Q: The target is the Rho-GAP domain of mouse Rho GTPase-activating protein 35: VPLTTVVTPEKPIPIFIERCIEYIEATGLSTEGIYRVSGNKSEMESLQRQFDQDHNLDLAEKDFTVNTVAGAMKSFFSELPDPLVPYSMQIDLVEAHKINDREQKLHALKEVLKKFPKENHEVFKYVISHLNKVSHNNKVNLMTSENLSICFWPTLMRPDFSSMDALTATRSYQTIIELFIQQCPFFF

The starting design is a 65-residue minibinder: SYEELKRRMDELVEQVVELLRERGDDENADWYVRIGRKARSFSPSNIEDIIRIAEGELAILRRLQ

The two are predicted to dock like this:
Amino acid sequence: VPLTTVVTPEKPIPIFIERCIEYIEATGLSTEGIYRVSGNKSEMESLQRQFDQDHNLDLAEKDFTVNTVAGAMKSFFSELPDPLVPYSMQIDLVEAHKINDREQKLHALKEVLKKFPKENHEVFKYVISHLNKVSHNNKVNLMTSENLSICFWPTLMRPDFSSMDALTATRSYQTIIELFIQQCPFFF
Amino acid sequence: SYEELKRRMDELVEQVVELLRERGDDENADWYVRIGRKARSFSPSNIEDIIRIAEGELAILRRLQ
Repeated sequence: VPLTTVVTPEKPIPIFIERCIEYIEATGLSTEGIYRVSGNKSEMESLQRQFDQDHNLDLAEKDFTVNTVAGAMKSFFSELPDPLVPYSMQIDLVEAHKINDREQKLHALKEVLKKFPKENHEVFKYVISHLNKVSHNNKVNLMTSENLSICFWPTLMRPDFSSMDALTATRSYQTIIELFIQQCPFFF
Repeated sequence: SYEELKRRMDELVEQVVELLRERGDDENADWYVRIGRKARSFSPSNIEDIIRIAEGELAILRRLQ
């Protein structure tokens, strides 16, 4: 379903995403390889079905592993009709990232974020803020901002691999997501 | 299988790296080496994403030859 059908101005984060992230932040930040290690596919599908039947589902009571919850949360973004980072914004982000001066680059990237549709911006901010918190536990969970960007950039941007023209665009997408995670306080 | 996905990714990354280095694009070649090495311990879906990215890059690089 489109993102706009699962959020409102009063509830800007889809409840499924909010529940998954709250659960992970409460119990899963020290989990080695979180988001890198695959959750059980059958269990992830069961979680999605149970949540669709009951939006008040208590993830802790249902014995879902942290990796299952993490995997189900990623799948939500993969299954959106359009990527969380709209394609038009991806073009602008790549252009901003070409700026050589670091301070000017950071500010240009921040200006692109202001162009995001409100719904996309709120969810992106929430997810990136979460990934920043995960990266601060990297001594235990082994998930640096680089590792997290590798896990998430294809999911959040879903570049059209058949239409990609620039040889360097692929590296820029990963690097841009990494930078948003690392410098989250500046951007949000 | 997971092992077949890793083997496929390794083969694609190797070909992409070779062509990038022939063009003098060592920065992107180094990126593919690093990402390919890290991705070997990642989920099957992440490896599939890297495969698709590498396939796209390879197609572009071969057209430029």

Where do they meet?

A: The binder's helix 2 lies against target Glu146, Asn147, Ile150, Arg171 and Gln174. The following loop reaches target Arg36, and helix 3 covers a largely nonpolar patch around target Trp153, Pro154, Phe161 and Leu167. All structures and binding outcomes here are computational estimates, and none has been measured.

Q: The first candidate is E27I/R52M/L61I. What do those positions do, and what happens?

A: Binder Glu27 forms a salt bridge with target Arg171, while Arg52 rests against target Phe161 and Leu61 against target Leu167. Together the changes are predicted to destabilize the complex greatly. No reliable pose emerges. Losing the charge pair may contribute, but the three effects cannot be separated.

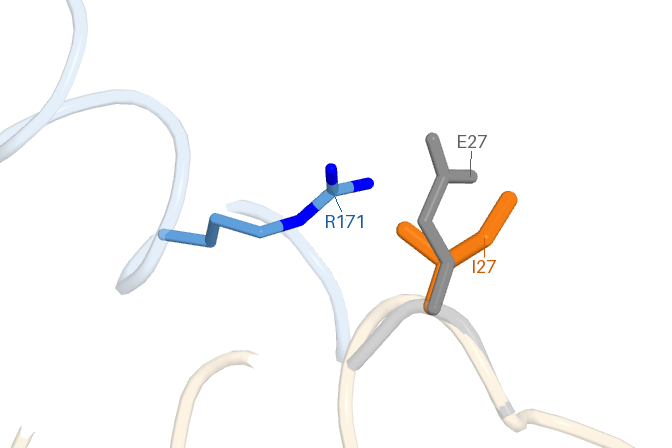
E27I near target Arg171, with the variant laid onto the earlier pose, the old side chain gray, the new one orange and the target blue. Only one of the repeated predictions is pictured each time, with dashes for its possible hydrogen bonds; the text follows the consensus of the predictions, so the two can differ.

Q: What about changing only that Arg171 partner, with E27Y?

A: Computed binding goes down. The binder cannot be placed with confidence, but tyrosine has no negative charge to offer the arginine, which is a plausible cause.

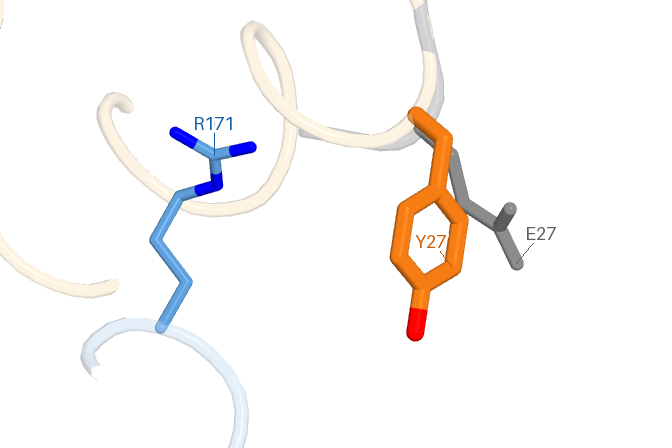
E27Y beside target Arg171.

Q: How does N28D/W31K/I53P fare?

A: Binder Asn28 hydrogen-bonds to target Arg171. Trp31 lies against target Thr170, Arg171 and Gln174, and Ile53 against target Trp153, Phe161 and Thr170. The combination is computed to be highly unfavorable. With no dependable structure, the blame cannot be assigned to any one change.

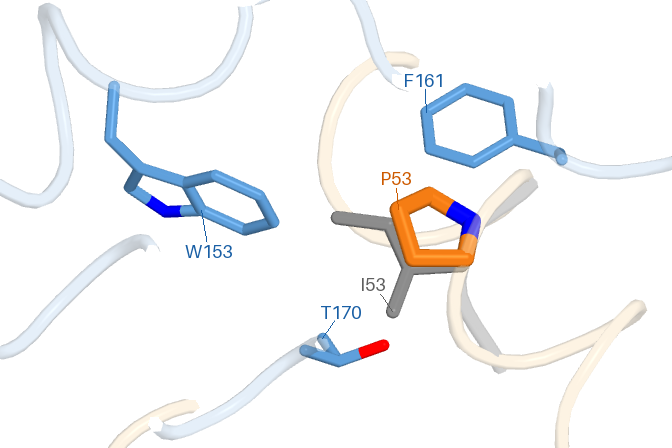
I53P, laid onto the earlier pose, with target Trp153, Phe161 and Thr170.

Q: And N46F/I60Y?

A: Binder Asn46 hydrogen-bonds to target Lys74 and the backbone of target Ile150 and Cys151, while Ile60 touches target Leu167. Predicted binding is sharply reduced, and the pose is uncertain. Phenylalanine cannot make those hydrogen bonds, and either ring might crowd the interface.

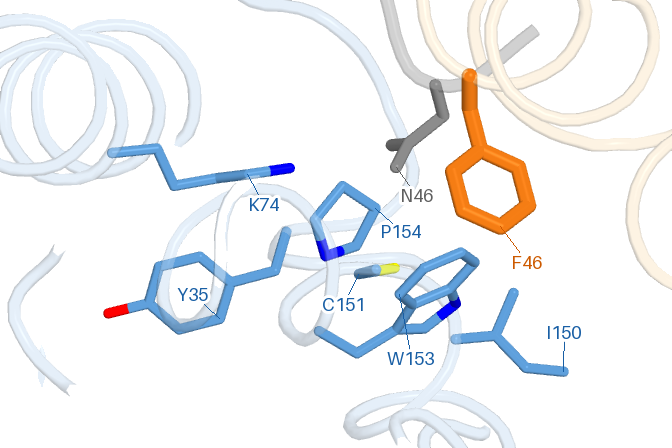
N46F among target Tyr35, Lys74, Ile150, Cys151, Trp153 and Pro154.

Q: What does D25E/L64K do?

A: Binder Asp25 sits in a loop without a consistent target contact, and Leu64, in helix 3, only grazes target Leu167. The pair is predicted to be advantageous and replaces the starting design as the current lead. Neither new residue holds a steady contact, so the interface does not explain the gain.

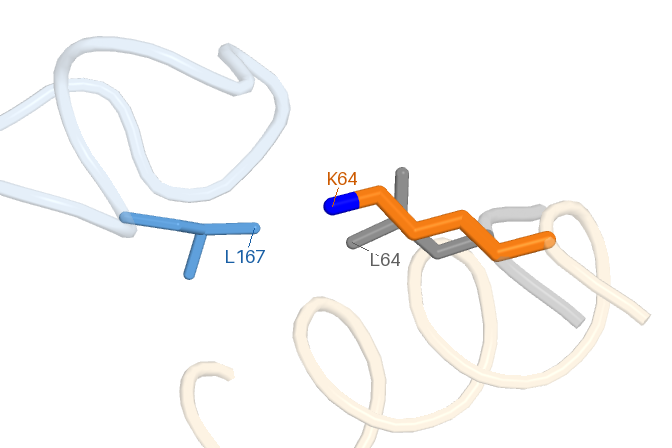
L64K near target Leu167.

Q: Building on that, what about I60L?

A: In the current lead, Ile60 nestles against target Met164 and Leu167. Predicted binding is reduced, so isoleucine stays. Leucine reaches the same partners, though its different branching may fit them less well.

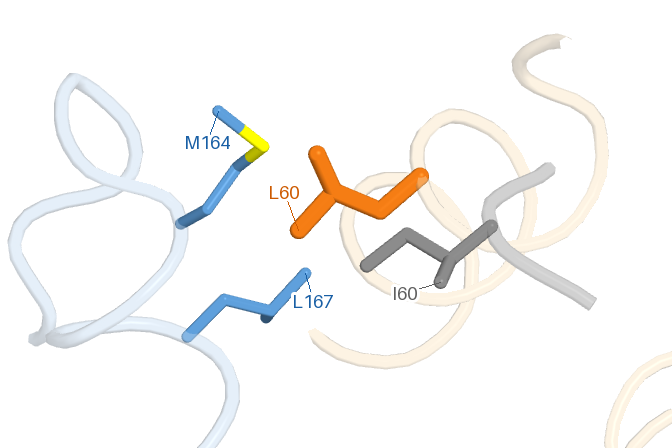
I60L with target Met164 and Leu167.

Q: What happens with K64L, which restores the original residue?

A: Binder Lys64 has no stable partner on the target. The reversal is predicted to stabilize the complex. Leu64 now meets target Met164 and Leu167, a greasy surface that probably suits it better than lysine. Binder Ile53 also gains contact with target Pro154, Leu61 with target Leu167, and Glu57 hydrogen-bonds to target Thr170. This becomes the current lead and differs from the start only by D25E, so that loop change accounts for the net gain.

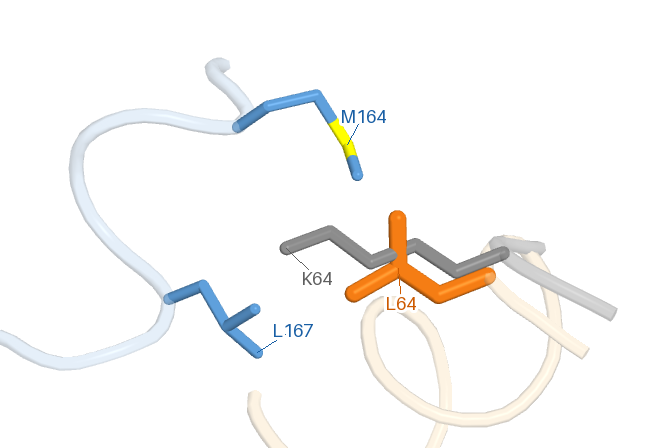
K64L with target Met164 and Leu167, the old binder laid onto the new pose.

Q: How about N28D/K38I/I60L?

A: Binder Asn28 bonds to target Arg171, and Ile60 now touches target Phe161 and Leu167. Binder Lys38, in helix 2, lies along target Glu146 and Ile150 and hydrogen-bonds to target Asn147. Computed binding goes down steeply, with no trustworthy pose to show why.

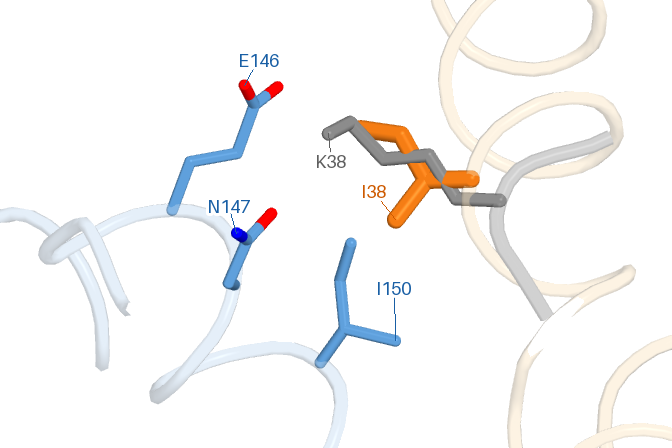
K38I with target Glu146, Asn147 and Ile150.

Q: And N28D alone, replacing that hydrogen-bonding partner of target Arg171?

A: On the current lead, it is predicted to be very damaging. Asp28 does form a salt bridge with the arginine, but binder Ile50 loses contact with target Trp153, and Leu64 with target Leu167. In this setting, the new pairing may come at the expense of helix 3 packing.

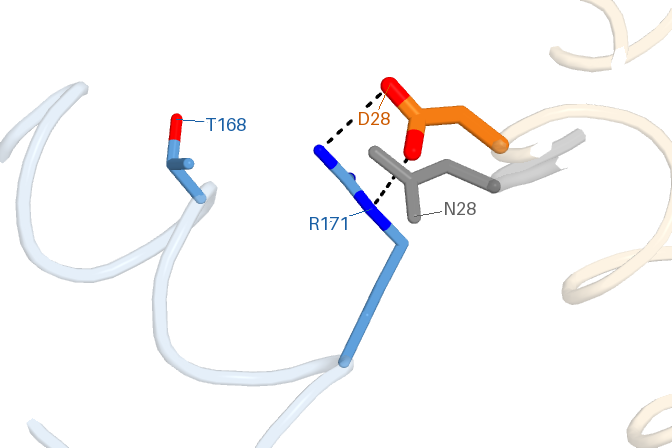
N28D with target Thr168 and Arg171.

Q: What comes of W31R?

A: Binder Trp31 spans target Trp153, Thr170, Arg171 and Gln174, hydrogen-bonding to the last. The change is predicted to destabilize the complex severely. Arg31 touches only target Arg171, bonding to its backbone. Binder Glu27 and Asn28 lose their hold on that residue, although Glu25 picks it up, and contacts shift elsewhere too. A flexible cation beside another arginine is probably a poor substitute for a broad ring.

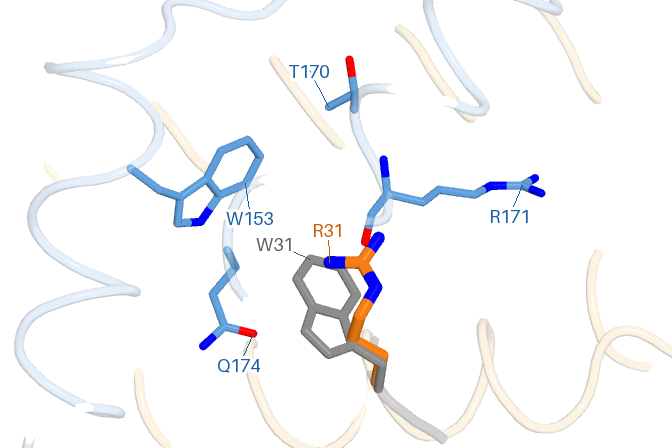
W31R among target Trp153, Thr170, Arg171 and Gln174.

Q: What does K38I do by itself?

A: It removes the lysine that contacts target Glu146, Asn147 and Ile150, and is computed to be strongly unfavorable. Ile38 keeps only the Ile150 contact. With the rest of the binder unchanged, apparently nothing makes up for the lost polar partners.

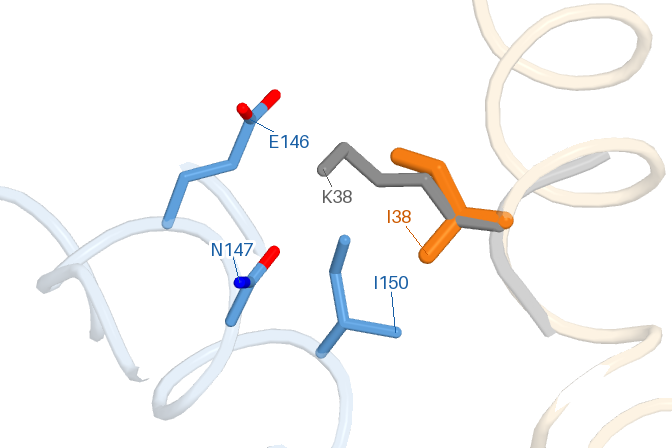
K38I beside target Glu146, Asn147 and Ile150.

Q: And within K38I/I53P/I60L?

A: Besides that lysine, this replaces Ile53, which sits against target Trp153, Pro154 and Phe161, and Ile60, against target Phe161 and Leu167. Predicted binding is greatly reduced. Ile38 retains only target Ile150 and Pro53 only target Phe161, while Leu60 meets target Met164 and Leu167. Binder Trp31 and Asn46 lose contacts too, suggesting a looser fit along both helices.

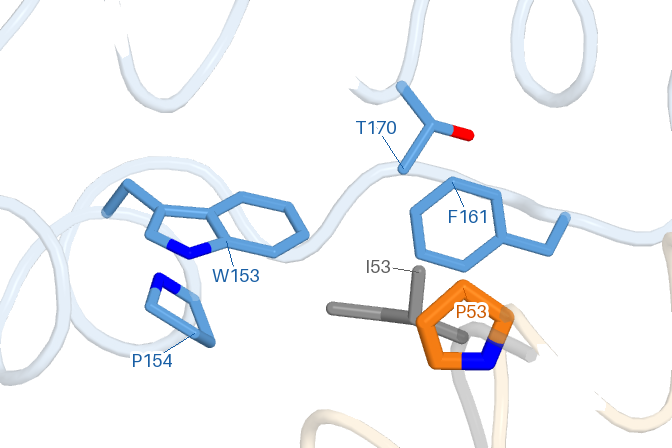
I53P with target Trp153, Pro154, Phe161 and Thr170.

Q: What about R34L?

A: Binder Arg34, in helix 2, forms a salt bridge with target Glu146. Leucine there is predicted to be highly damaging. No convincing pose is found, but the missing charge pair is a likely reason.

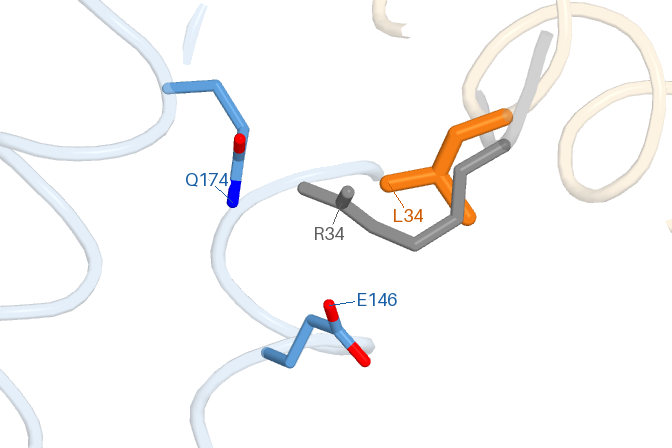
R34L with target Glu146 and Gln174.

Q: How does K38R compare with the current lead?

A: The lysine again starts out against target Glu146 and Ile150, bonded to target Asn147. Computed binding drops a long way. Arg38 makes a salt bridge with Glu146 and still touches Ile150, but the Asn147 bond disappears, as does binder Ile50's contact with target Trp153. The bulkier group may shift how the binder sits.

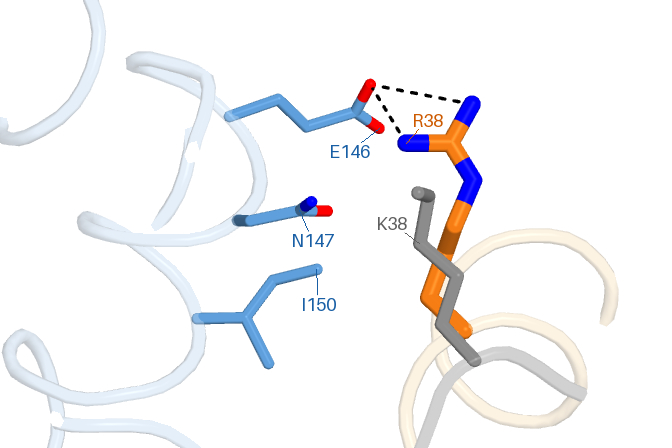
K38R with target Glu146, Asn147 and Ile150.

Q: What happens with K38I/I53P/E57L?

A: Binder Lys38 and Ile53 have the partners already described, and Glu57 touches target Leu167 and hydrogen-bonds to target Thr170. This candidate is computed to be favorable and becomes the current lead. Ile38 lies against target Glu146 and Ile150, Pro53 meets target Phe161 and Thr170, and Leu57 just brushes target Leu167 and Thr168. Binder Arg52 gains target Phe161, while Trp31 loses target Trp153 and binder Ser43 loses target Arg36 and Ser38.

These contacts do not readily explain the gain. Proline tends to bend a helix, so helix 3 may settle differently. Yet K38I/I53P fares badly when accompanied by I60L instead of E57L, so the credit belongs to the combination.

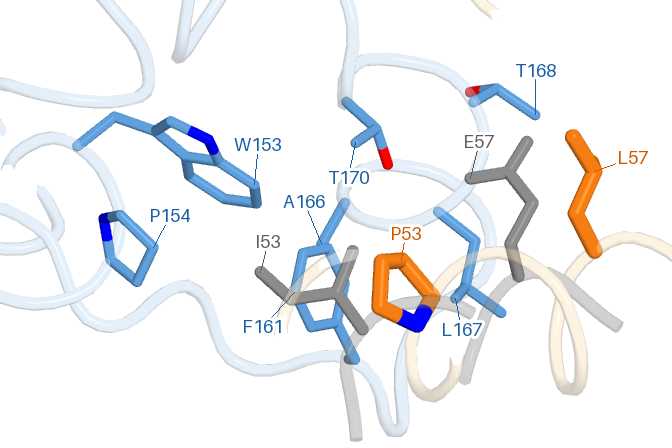
I53P and E57L with target Trp153, Pro154, Phe161, Leu167, Thr168 and Thr170.

Q: And N28D on this background?

A: Binder Asn28 still hydrogen-bonds to target Arg171. Here predicted binding is improved, and the change is kept. Asp28 forms the salt bridge as before, but no contacts are lost elsewhere. Perhaps the altered binder can accommodate the pairing without disturbing helix 3.

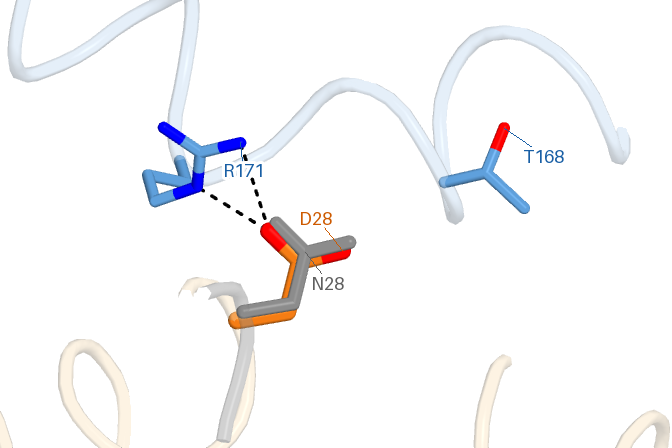
N28D beside target Thr168 and Arg171.

Q: Which design comes out best overall?

A: The one carrying D25E/N28D/K38I/I53P/E57L, with a confidently modelled interface and predicted binding far better than at the start: SYEELKRRMDELVEQVVELLRERGEDEDADWYVRIGRIARSFSPSNIEDIIRPAEGLLAILRRLQ

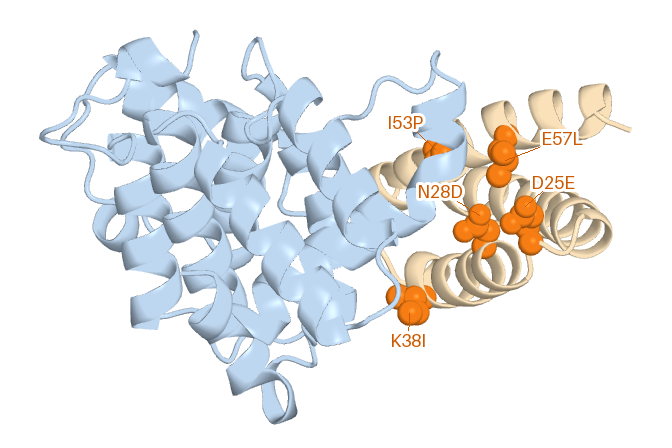
The final complex, with the target pale blue, the binder pale orange and side chains that differ from the start as orange spheres.

Q: So what does this target want from a binder?

A: The predictions favor complementary charges on helix 2: acidic residues at binder position 27 and, in the final setting, 28 for target Arg171, and Arg34 for target Glu146. Between them, they favor the broad ring of Trp31. Binder Ile35, Ile38 and Phe42 cover target Ile150, though positions 35 and 42 are never varied. On helix 3, they favor nonpolar packing, with Pro53 against target Phe161 and Ile60 against target Met164 and Leu167. Glu25 helps for no evident structural reason.

They argue against removing the charge at binder position 27 or 34, and against arginine at 31 or 38, leucine at 60 and lysine at 64. Asp28, Ile38 and Pro53 are favored only in designs that also carry Leu57, with Ile38 and Pro53 present together, so they are best treated as a set.